Researcher: The target is a glutaredoxin domain-containing protein: MKKLVKFEQPGCTPCAMVSNYLKEELNVPHESVDVTVHPEFAAHYELASVPTVLLLEVAKQEDVIGEELGRSIKFNPEELDELVEKLRS

The starting antibody Fv is: VH: EVQLVQSGAEVKKPGSSVKVSCKASGGTFSNYTISWVRQAPGQGLEWMGVIFPINGKTNYAQKFQGRVTITADESTSTAYMELSSLRSEDTAVYYCARNQEGNRLGGYLFYWGQGTLVTVSS VL: NFMLTQPHSVSESPGKTVTISCTRSSGSVGRYYYQWYQQRPGSAPTTVIYDDDKRPSGVPDRFSGSIDSSSNSASLTISGLKTEDEADYYCQSEDDSGTTLVFGGGTKLTVL

Here is the predicted structure of the unmutated complex.
């Protein structure tokens, strides 16, 4: 199954902009993961910065480890649109 | 207080390998990223790769794939960079650098070690 | 992949303002984060700007960072130049994969 996961950290203004865009403009759910609480996920996906949104193929809905199908960095509406298009296809 | 202390200068022959150490103090070592950056004499900065000590995951710049190995030892809070098949063009100062405080992302190369001169000569 | 292009050298008088550009060869500049490093001769680099426009503790507020979408460039601006600002300055960003770091070629700042 496909899901969107947004990696974030406290005090990240662009992280909030991404969540707002996904909710208000694209009307899609996403899971948020705080990298300061879960540095192992930042390592697994080799994250350089937050926000980073991954489109994942996972075995179970609660999973955060899965196959990366796409990535969006910083606040990037064009990339977010592309991820949601893939999510819905 | 964050400190990154690197091993001393080395002189190497072409075709050999070098392993530079970077001992981190302050905070929790496994929560950091450790990058390696080099600078040839009179030249700019060049990123070589990164390790995530929490799980040992590495990512290398394409130029160094196959020649560089970055490792970490949590028990000693030390990262290592090994460069093999050395050439004279590998003569450079090698720096380690880590991210901001407390496993935060952003500004990858926030704190820098003092640098290690590696000279490759015949 | 892409390049970050900086002028090789810039010079300006004490008390004046200098701007060092960092032009991204592909991708919109605003889609990526930019860092700036100062390196004095014989010393390790130090961070003066991170995440486009933020200063680490201890960096004077006369150092500022900005993004200009019209030129596709990040910029470091140093106002009230001091002789101690004479150094090499490097910009750095990440590639579009979000996993690889790339430096600009560096700019030698001379304070005359």
């Amino acid at each position: 199954m496909k899901k969107l996961v947004k990696f974030e950290q406290p005090g990240c203004t662009p992280c909030a902009m991404v969540s707002n865009y996904l909710k208000e403009e694209l009307n899609v759910p996403h899971e948020s993961v705080d990298v300061t609480v879960h540095p192992e996920f930042a390592a697994h996906y080799e994250l350089a910065s937050v926000p980073t949104v991954l489109l994942l193929e996972v075995a179970k809905q609660e999973d955060v480890i899965g196959e990366e199908l796409g990535r969006s960095i910083k606040f990037n509406p064009e990339e977010l649109d592309e991820l949601v298009e893939k999510l819905r296809s | 207080e964050v400190q990154l202390v690197q091993s001393g200068a080395e002189v190497k022959k072409p075709g050999s390998s070098v392993k530079v150490s970077c001992k981190a103090s302050g905070g929790t070592f496994s929560n950091y990223t450790i990058s390696w950056v080099r600078q040839a004499p009179g030249q700019g900065l060049e990123w070589m790769g990164v390790i995530f000590p929490i799980n040992g995951k590495t990512n290398y710049a394409q130029k160094f794939q196959g020649r560089v190995t970055i490792t970490a030892d949590e028990s000693t809070s030390t990262a290592y960079m090994e460069l093999s098949s050395l050439r004279s063009e590998d003569t450079a100062v090698y720096y380690c650098a880590r991210n901001q405080e407390g496993n935060r992302l952003g500004g990858y190369l926030f704190y820098w070690g003092q640098g290690t001169l590696v000279t490759v000569s015949s | 992949n892409f390049m970050l292009t900086q002028p090789h050298s810039v010079s300006e008088s004490p008390g004046k303002t200098v701007t060092i550009s960092c032009t991204r060869s592909s991708g919109s500049v605003g889609r990526y984060y930019y860092q700036w490093y100062q390196q004095r001769p014989g010393s390790a680099p130090t961070t003066v700007i991170y995440d486009d426009d933020k200063r680490p503790s201890g960096v004077p507020d006369r150092f500022s960072g900005s993004i200009d979408s019209s030129s596709n460039s990040a910029s470091l601006t140093i106002s009230g130049l001091k002789t101690e600002d004479e150094a090499d300055y490097y910009c750095q960003s990440e590639d579009d994969s979000g996993t690889t770091l790339v430096f600009g070629g560096g700019t030698k700042l001379t304070v005359l």

Modeller: None of these binders has been made or assayed, so all structures and outcomes are predictions.

Researcher: With each chain numbered sequentially, H: and L: marking the heavy and light chains, and target residues unprefixed, what does H:G106T do in CDR-H3?

Modeller: It is predicted to be helpful and enters the parent sequence. The glycine only grazes Ala48 and Ser49, while threonine grazes Leu47 and Ala48, and H:Arg104 stops packing against Gln9. These contacts do not explain the gain, though replacing a flexible glycine may steady the loop.

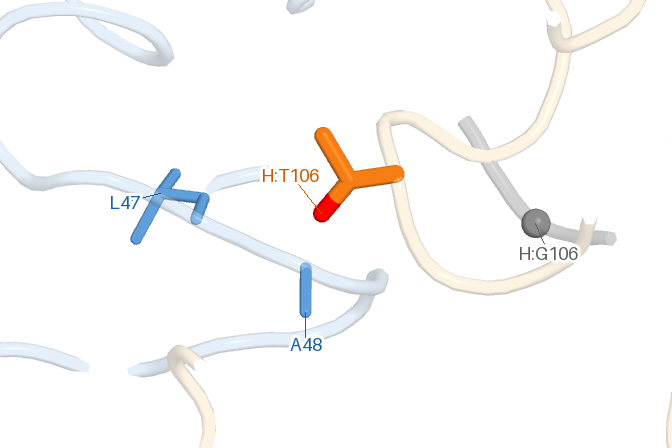
H:G106T beside Leu47 and Ala48, with the old binder laid onto the new pose, the old residue gray, the new one orange and target residues blue. Dashes in these pictures mark polar contacts in a single prediction; the description keeps to bonds found in a majority of the models.

Researcher: What about L:T99Y in CDR-L3?

Modeller: That is a large predicted loss, so the parent sequence stays. L:Thr99 rests against Glu46, but the tyrosine variant cannot be placed reliably on the target. The ring may be too bulky for this spot.

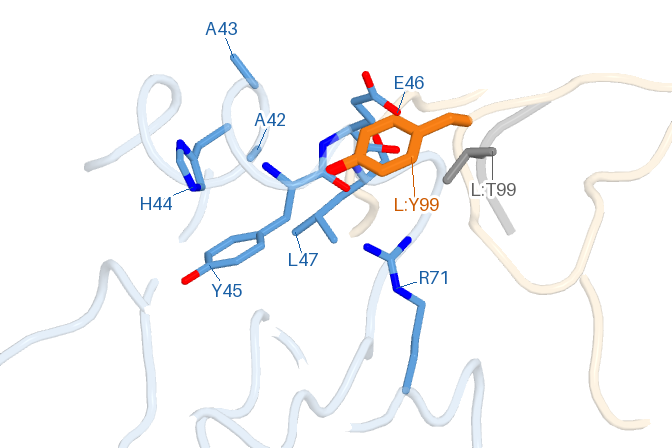
L:T99Y laid onto the earlier pose, near the stretch from Ala42 to Leu47 and Arg71.

Researcher: Back in CDR-H3, how does H:R104S fare?

Modeller: It is expected to enhance affinity and is carried forward. Arginine only brushes Gln9, whereas serine sits against the helix residues Pro39 and Ala43, suggesting that a small side chain lets the loop settle there. H:Asn31 gains contact with Pro39, H:Asn103 reaches Val35, and H:Lys57 hydrogen-bonds to the His44 backbone, although CDR-H2 gives up some packing against Ala42, Ala43 and Glu46.

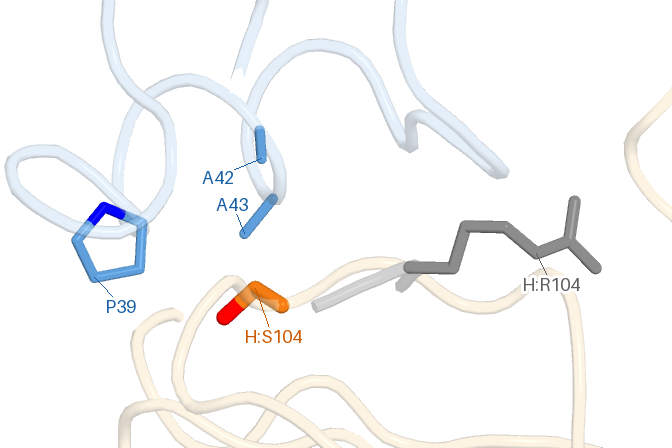
H:R104S with Pro39, Ala42 and Ala43, the old binder overlaid on the new pose.

Researcher: And L:G98L in CDR-L3?

Modeller: The predicted effect is strongly negative, and glycine stays. L:Gly98 has only a glancing contact with Ala48, yet leucine leaves the binding arrangement uncertain. Perhaps the loop needs a backbone shape that glycine allows, or lacks room for leucine.

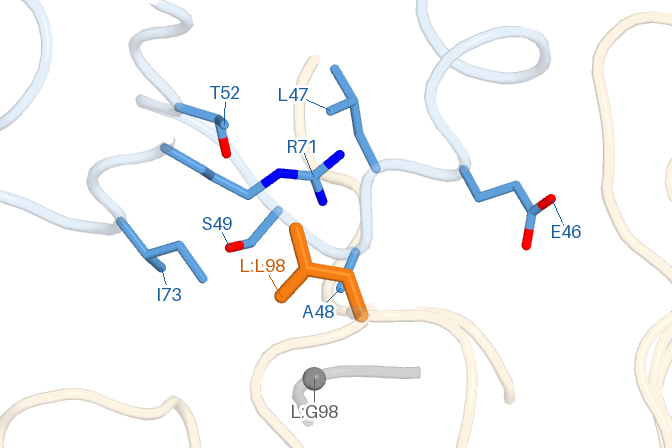
L:G98L superimposed on the earlier pose, with target residues including Ala48, Ser49 and Arg71.

Researcher: What happens with H:N103T+L:Y33N, in CDR-H3 and CDR-L1?

Modeller: The pair is predicted to be very damaging and is dropped. Threonine keeps the packing of H:Asn103 against Val35 and Thr36 but loses its hydrogen bond to Gln9. L:Tyr33 lies against Ser49 and Lys74 and hydrogen-bonds to the Val50 backbone, while asparagine offers only a bond to Ser49. L:Glu94 also loses contact with Ala48. Either change could be responsible.

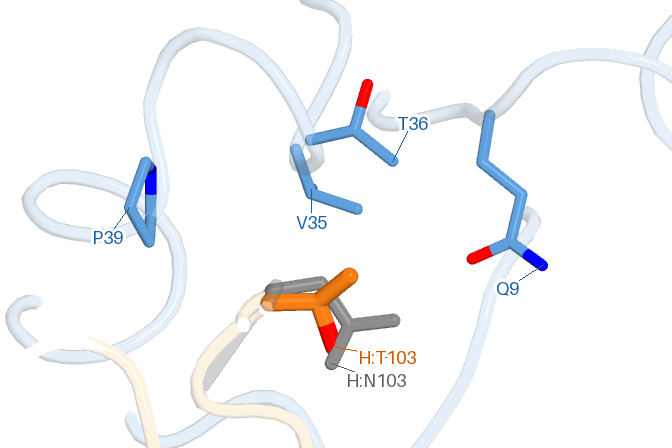
H:N103T with Gln9, Val35, Thr36 and Pro39.

Researcher: How about H:G102A+H:N103F, both in CDR-H3?

Modeller: This variant is expected to reduce affinity sharply, so neither change is kept. H:Gly102 skims Val35, Thr36 and Pro39, and alanine skims only Thr36. Phenylalanine lies against Thr36 and Pro39, giving up asparagine's Val35 contact and Gln9 bond. H:Ser104 bonds to Gln9 instead but leaves Pro39, as does H:Asn31. The ring may be displacing its neighbours, though its effect cannot be separated from alanine's.

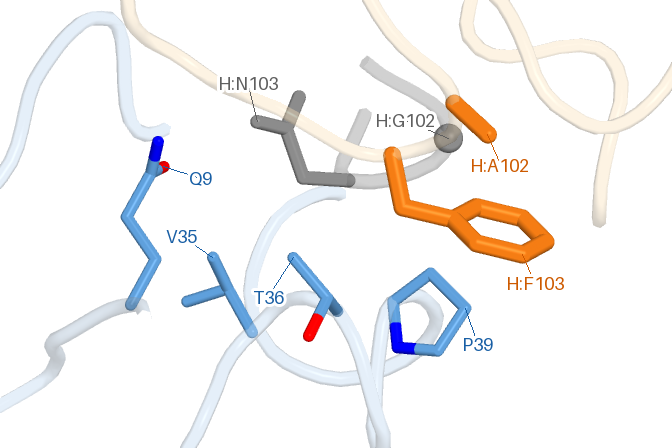
H:G102A+H:N103F beside Gln9, Val35, Thr36 and Pro39.

Researcher: What does H:L105Y do in the same loop?

Modeller: It is predicted to be harmful, and leucine remains. H:Leu105 nestles against the target loop of Leu47, Ala48, Ser49 and Val50. Tyrosine keeps only Ala48 from that stretch, adding Val35 and a hydrogen bond from its own backbone to Gln9. H:Asn103 loses its packing against Val35 and Thr36. Leucine's branched, nonpolar shape probably fits better than a long, flat ring.

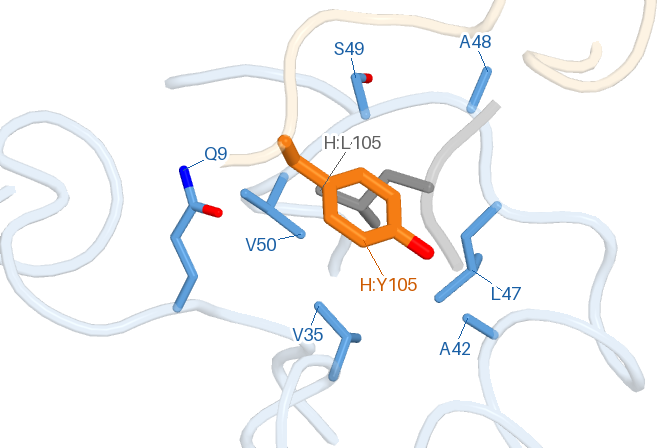
H:L105Y with Gln9, Val35, Ala42 and Leu47 to Val50, the old binder laid onto the new pose.

Researcher: In CDR-H2, what comes of H:K57V?

Modeller: A large predicted loss, which leaves the parent sequence unchanged. H:Lys57 lies along Glu46, forms a salt bridge with it and hydrogen-bonds to the His44 backbone. Short, uncharged valine only grazes Ala43 and Glu46. The binder shifts, with H:Phe52 leaving Glu46 and the CDR-H3 backbone finding new bonds to Gln9 and Val50. Lysine's reach and charge seem to hold the binder in position.

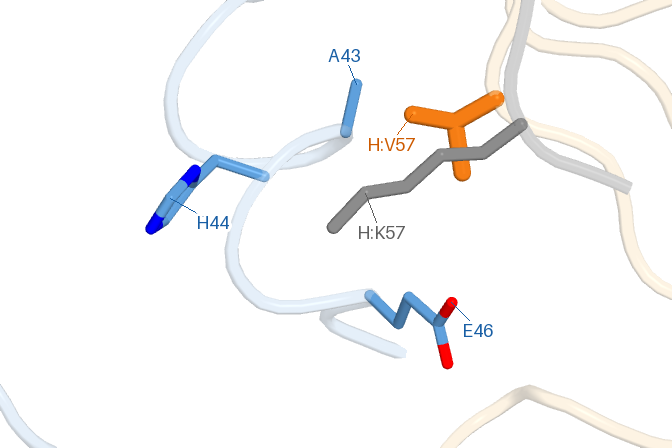
H:K57V with Ala43, His44 and Glu46.

Researcher: What is the outcome for L:Y33W in CDR-L1?

Modeller: The predicted effect is negative, so tyrosine stays. Tryptophan keeps the Lys74 contact and reaches Pro14, but loses the Ser49 packing and the Val50 backbone bond. Although L:Glu94 gains a bond to Ser49, H:Asn31 and H:Asn103 lose packing. A larger ring apparently cannot make up for tyrosine's hydroxyl.

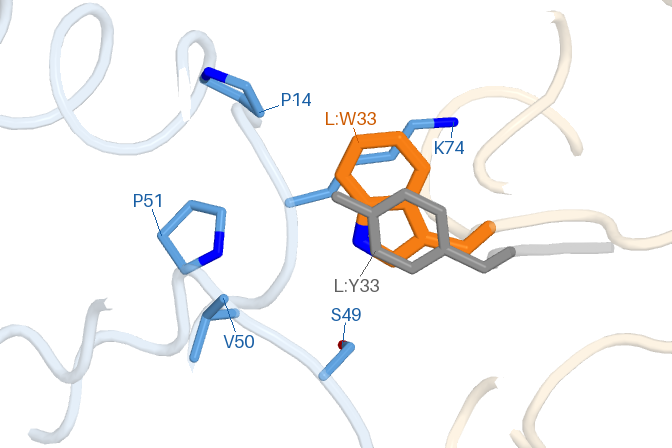
L:Y33W among Pro14, Ser49, Val50, Pro51 and Lys74.

Researcher: And L:Y33L?

Modeller: It is predicted to be very harmful and is set aside. Leucine hardly reaches Ser49 and Lys74, and its side chain cannot hydrogen-bond to Val50. H:Asn31 and H:Asn103 again lose packing. Since tryptophan costs less, both the aromatic ring and the hydroxyl probably contribute.

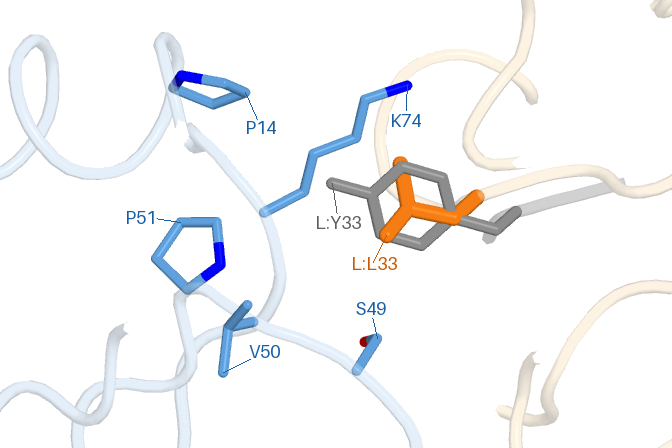
L:Y33L with Pro14, Ser49, Val50, Pro51 and Lys74.

Researcher: How does H:F52Y+H:I54L fare in CDR-H2?

Modeller: Affinity is expected to fall steeply, and the pair is not kept. In the parent sequence, H:Phe52 covers Ala43 and Glu46, while H:Ile54 meets Pro39 and Glu40. The variant has no dependable placement. The fit along this helix may be too close for an added hydroxyl or different branching, but neither change is isolated.

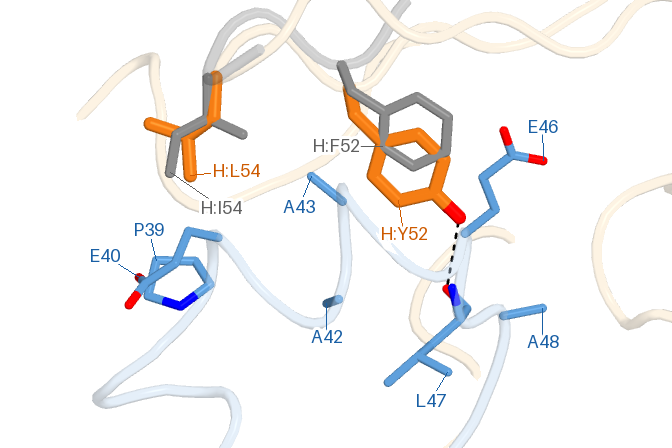
H:F52Y+H:I54L with target residues including Pro39, Glu40, Ala43 and Glu46.

Researcher: What about H:N31S+H:L105K, in CDR-H1 and CDR-H3?

Modeller: Together they are predicted to be severely damaging, so both are dropped. H:Asn31 touches Pro39, whereas serine makes no lasting contact. Lysine abandons leucine's site along Leu47 to Val50 and only brushes Glu62 and Asp63, with the binder in a different pose. Burying a charge in that site is plausibly costly, though serine may share the blame.

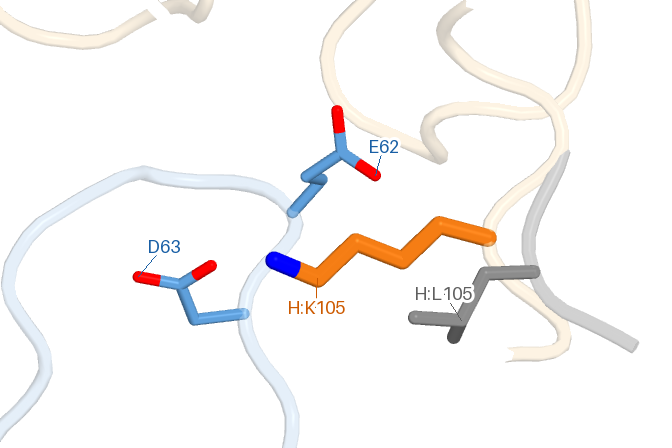
H:L105K near Glu62 and Asp63, the old binder overlaid on the new pose.

Researcher: What does H:S104T do in CDR-H3?

Modeller: It brings a large predicted loss, and serine is retained. Threonine still meets Pro39 but no longer Ala43. H:Asn59 gains contact with Glu46, while H:Asn31 leaves Pro39 and H:Asn103 stops packing against Val35 and Thr36. As serine also outperforms arginine, space may be so tight that even an extra methyl disturbs the loop.

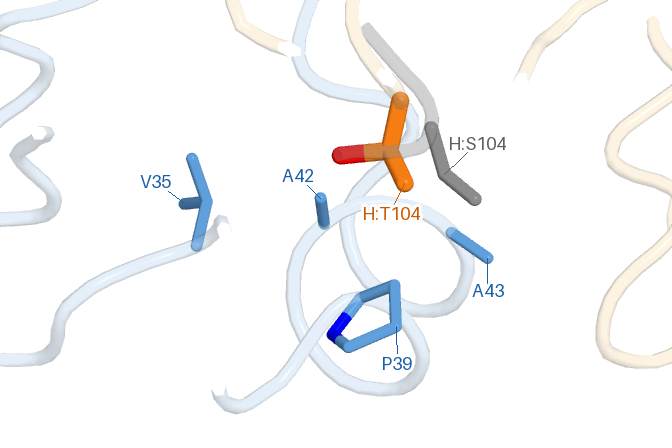
H:S104T with Val35, Pro39, Ala42 and Ala43.

Researcher: And its neighbour, H:L105N?

Modeller: That change is expected to reduce affinity greatly and is not adopted. Leucine's packing along Leu47 to Val50 gives way to an unresolved binding arrangement. Asparagine is similar in size but polar, so this site probably needs a hydrophobic group, consistent with the milder loss for tyrosine.

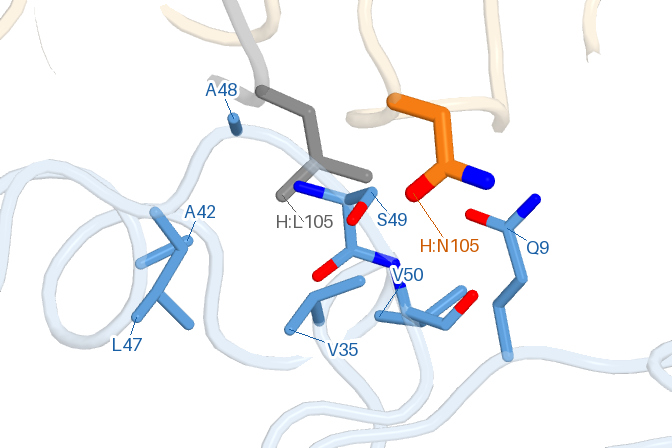
H:L105N laid onto the earlier pose, near Gln9, Val35, Ala42 and Leu47 to Val50.

Researcher: What comes of H:N31R+H:T106I, in CDR-H1 and CDR-H3?

Modeller: The pair is predicted to be advantageous and joins the parent sequence. Arginine keeps asparagine's Pro39 contact and adds a hydrogen bond to the Thr36 backbone. Isoleucine preserves the backbone-to-backbone bond that threonine now makes with Leu47, and adds packing against Ala48. H:Asn59 gains a bond to Glu46, while H:Ser104 loses Ala43. Arginine's reach and isoleucine's nonpolar surface may both help, but neither can be credited alone.

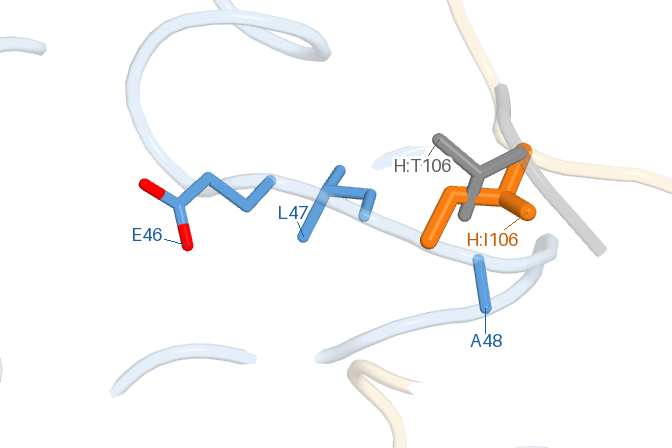
H:T106I beside Glu46, Leu47 and Ala48.

Researcher: How does H:N103R fare in CDR-H3?

Modeller: Its predicted effect is strongly negative, so asparagine stays. H:Asn103 bonds to Gln9 and rests against Val35 and Thr36. Arginine instead bonds to the Gly11 backbone, leans on Cys12 and makes a backbone-to-backbone bond with Val50, while H:Asn59 loses its Glu46 bond. The new contacts apparently do not compensate, and every replacement here loses this residue's bond to Gln9.

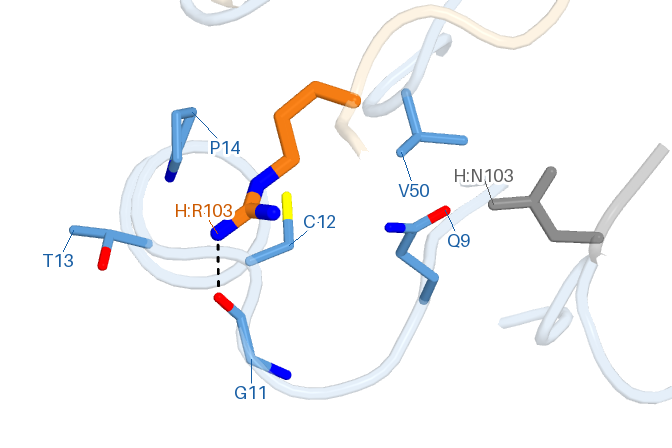
H:N103R with Gln9, Gly11 to Pro14 and Val50, the old binder laid onto the new pose.

Researcher: Which design is best overall?

Modeller: The one carrying H:N31R+H:R104S+H:G106I, a large predicted gain over the start. Its sequence is: VH: EVQLVQSGAEVKKPGSSVKVSCKASGGTFSRYTISWVRQAPGQGLEWMGVIFPINGKTNYAQKFQGRVTITADESTSTAYMELSSLRSEDTAVYYCARNQEGNSLIGYLFYWGQGTLVTVSS VL: NFMLTQPHSVSESPGKTVTISCTRSSGSVGRYYYQWYQQRPGSAPTTVIYDDDKRPSGVPDRFSGSIDSSSNSASLTISGLKTEDEADYYCQSEDDSGTTLVFGGGTKLTVL

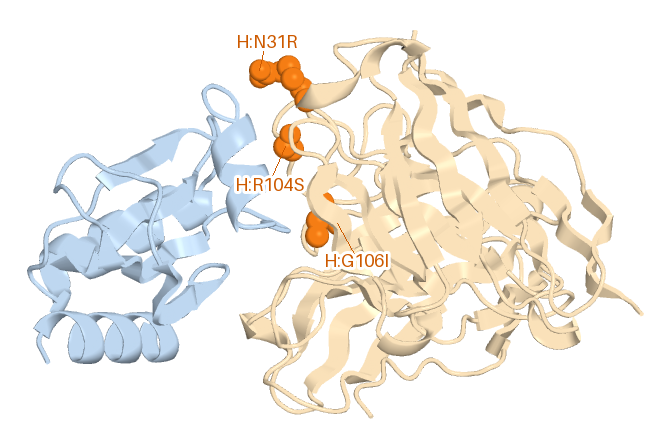
The final complex, with the target pale blue, the binder pale orange and the side chains of H:N31R+H:R104S+H:G106I as orange spheres.

Researcher: What does this target want from a binder?

Modeller: The predictions favor a CDR-H3 that lays branched, nonpolar side chains against the loop from Leu47 to Val50, as H:Leu105 and H:Ile106 do, with backbone bonds from H:Ile106 to Leu47 and H:Gly107 to Ala48. Beside them, they favor a small H:Ser104 at Pro39 and a compact, polar H:Asn103 bonding to Gln9.

Around the target helix, the preferred design has hydrophobic packing from H:Phe52 and H:Ile54, a long H:Arg31 reaching the Thr36 backbone, and a positive H:Lys57 pairing with Glu46, supported by H:Asn59. In the light chain, L:Tyr33 supplies both a ring and a hydroxyl, while the target's Lys74 is held by the acidic L:Asp52 and the backbones of L:Gly30 and L:Tyr32.

The predictions argue against polar or aromatic replacements for H:Leu105, larger side chains at H:Asn103 or H:Ser104, a short neutral residue in place of H:Lys57, replacing L:Tyr33, and adding bulk at L:Gly98 or L:Thr99.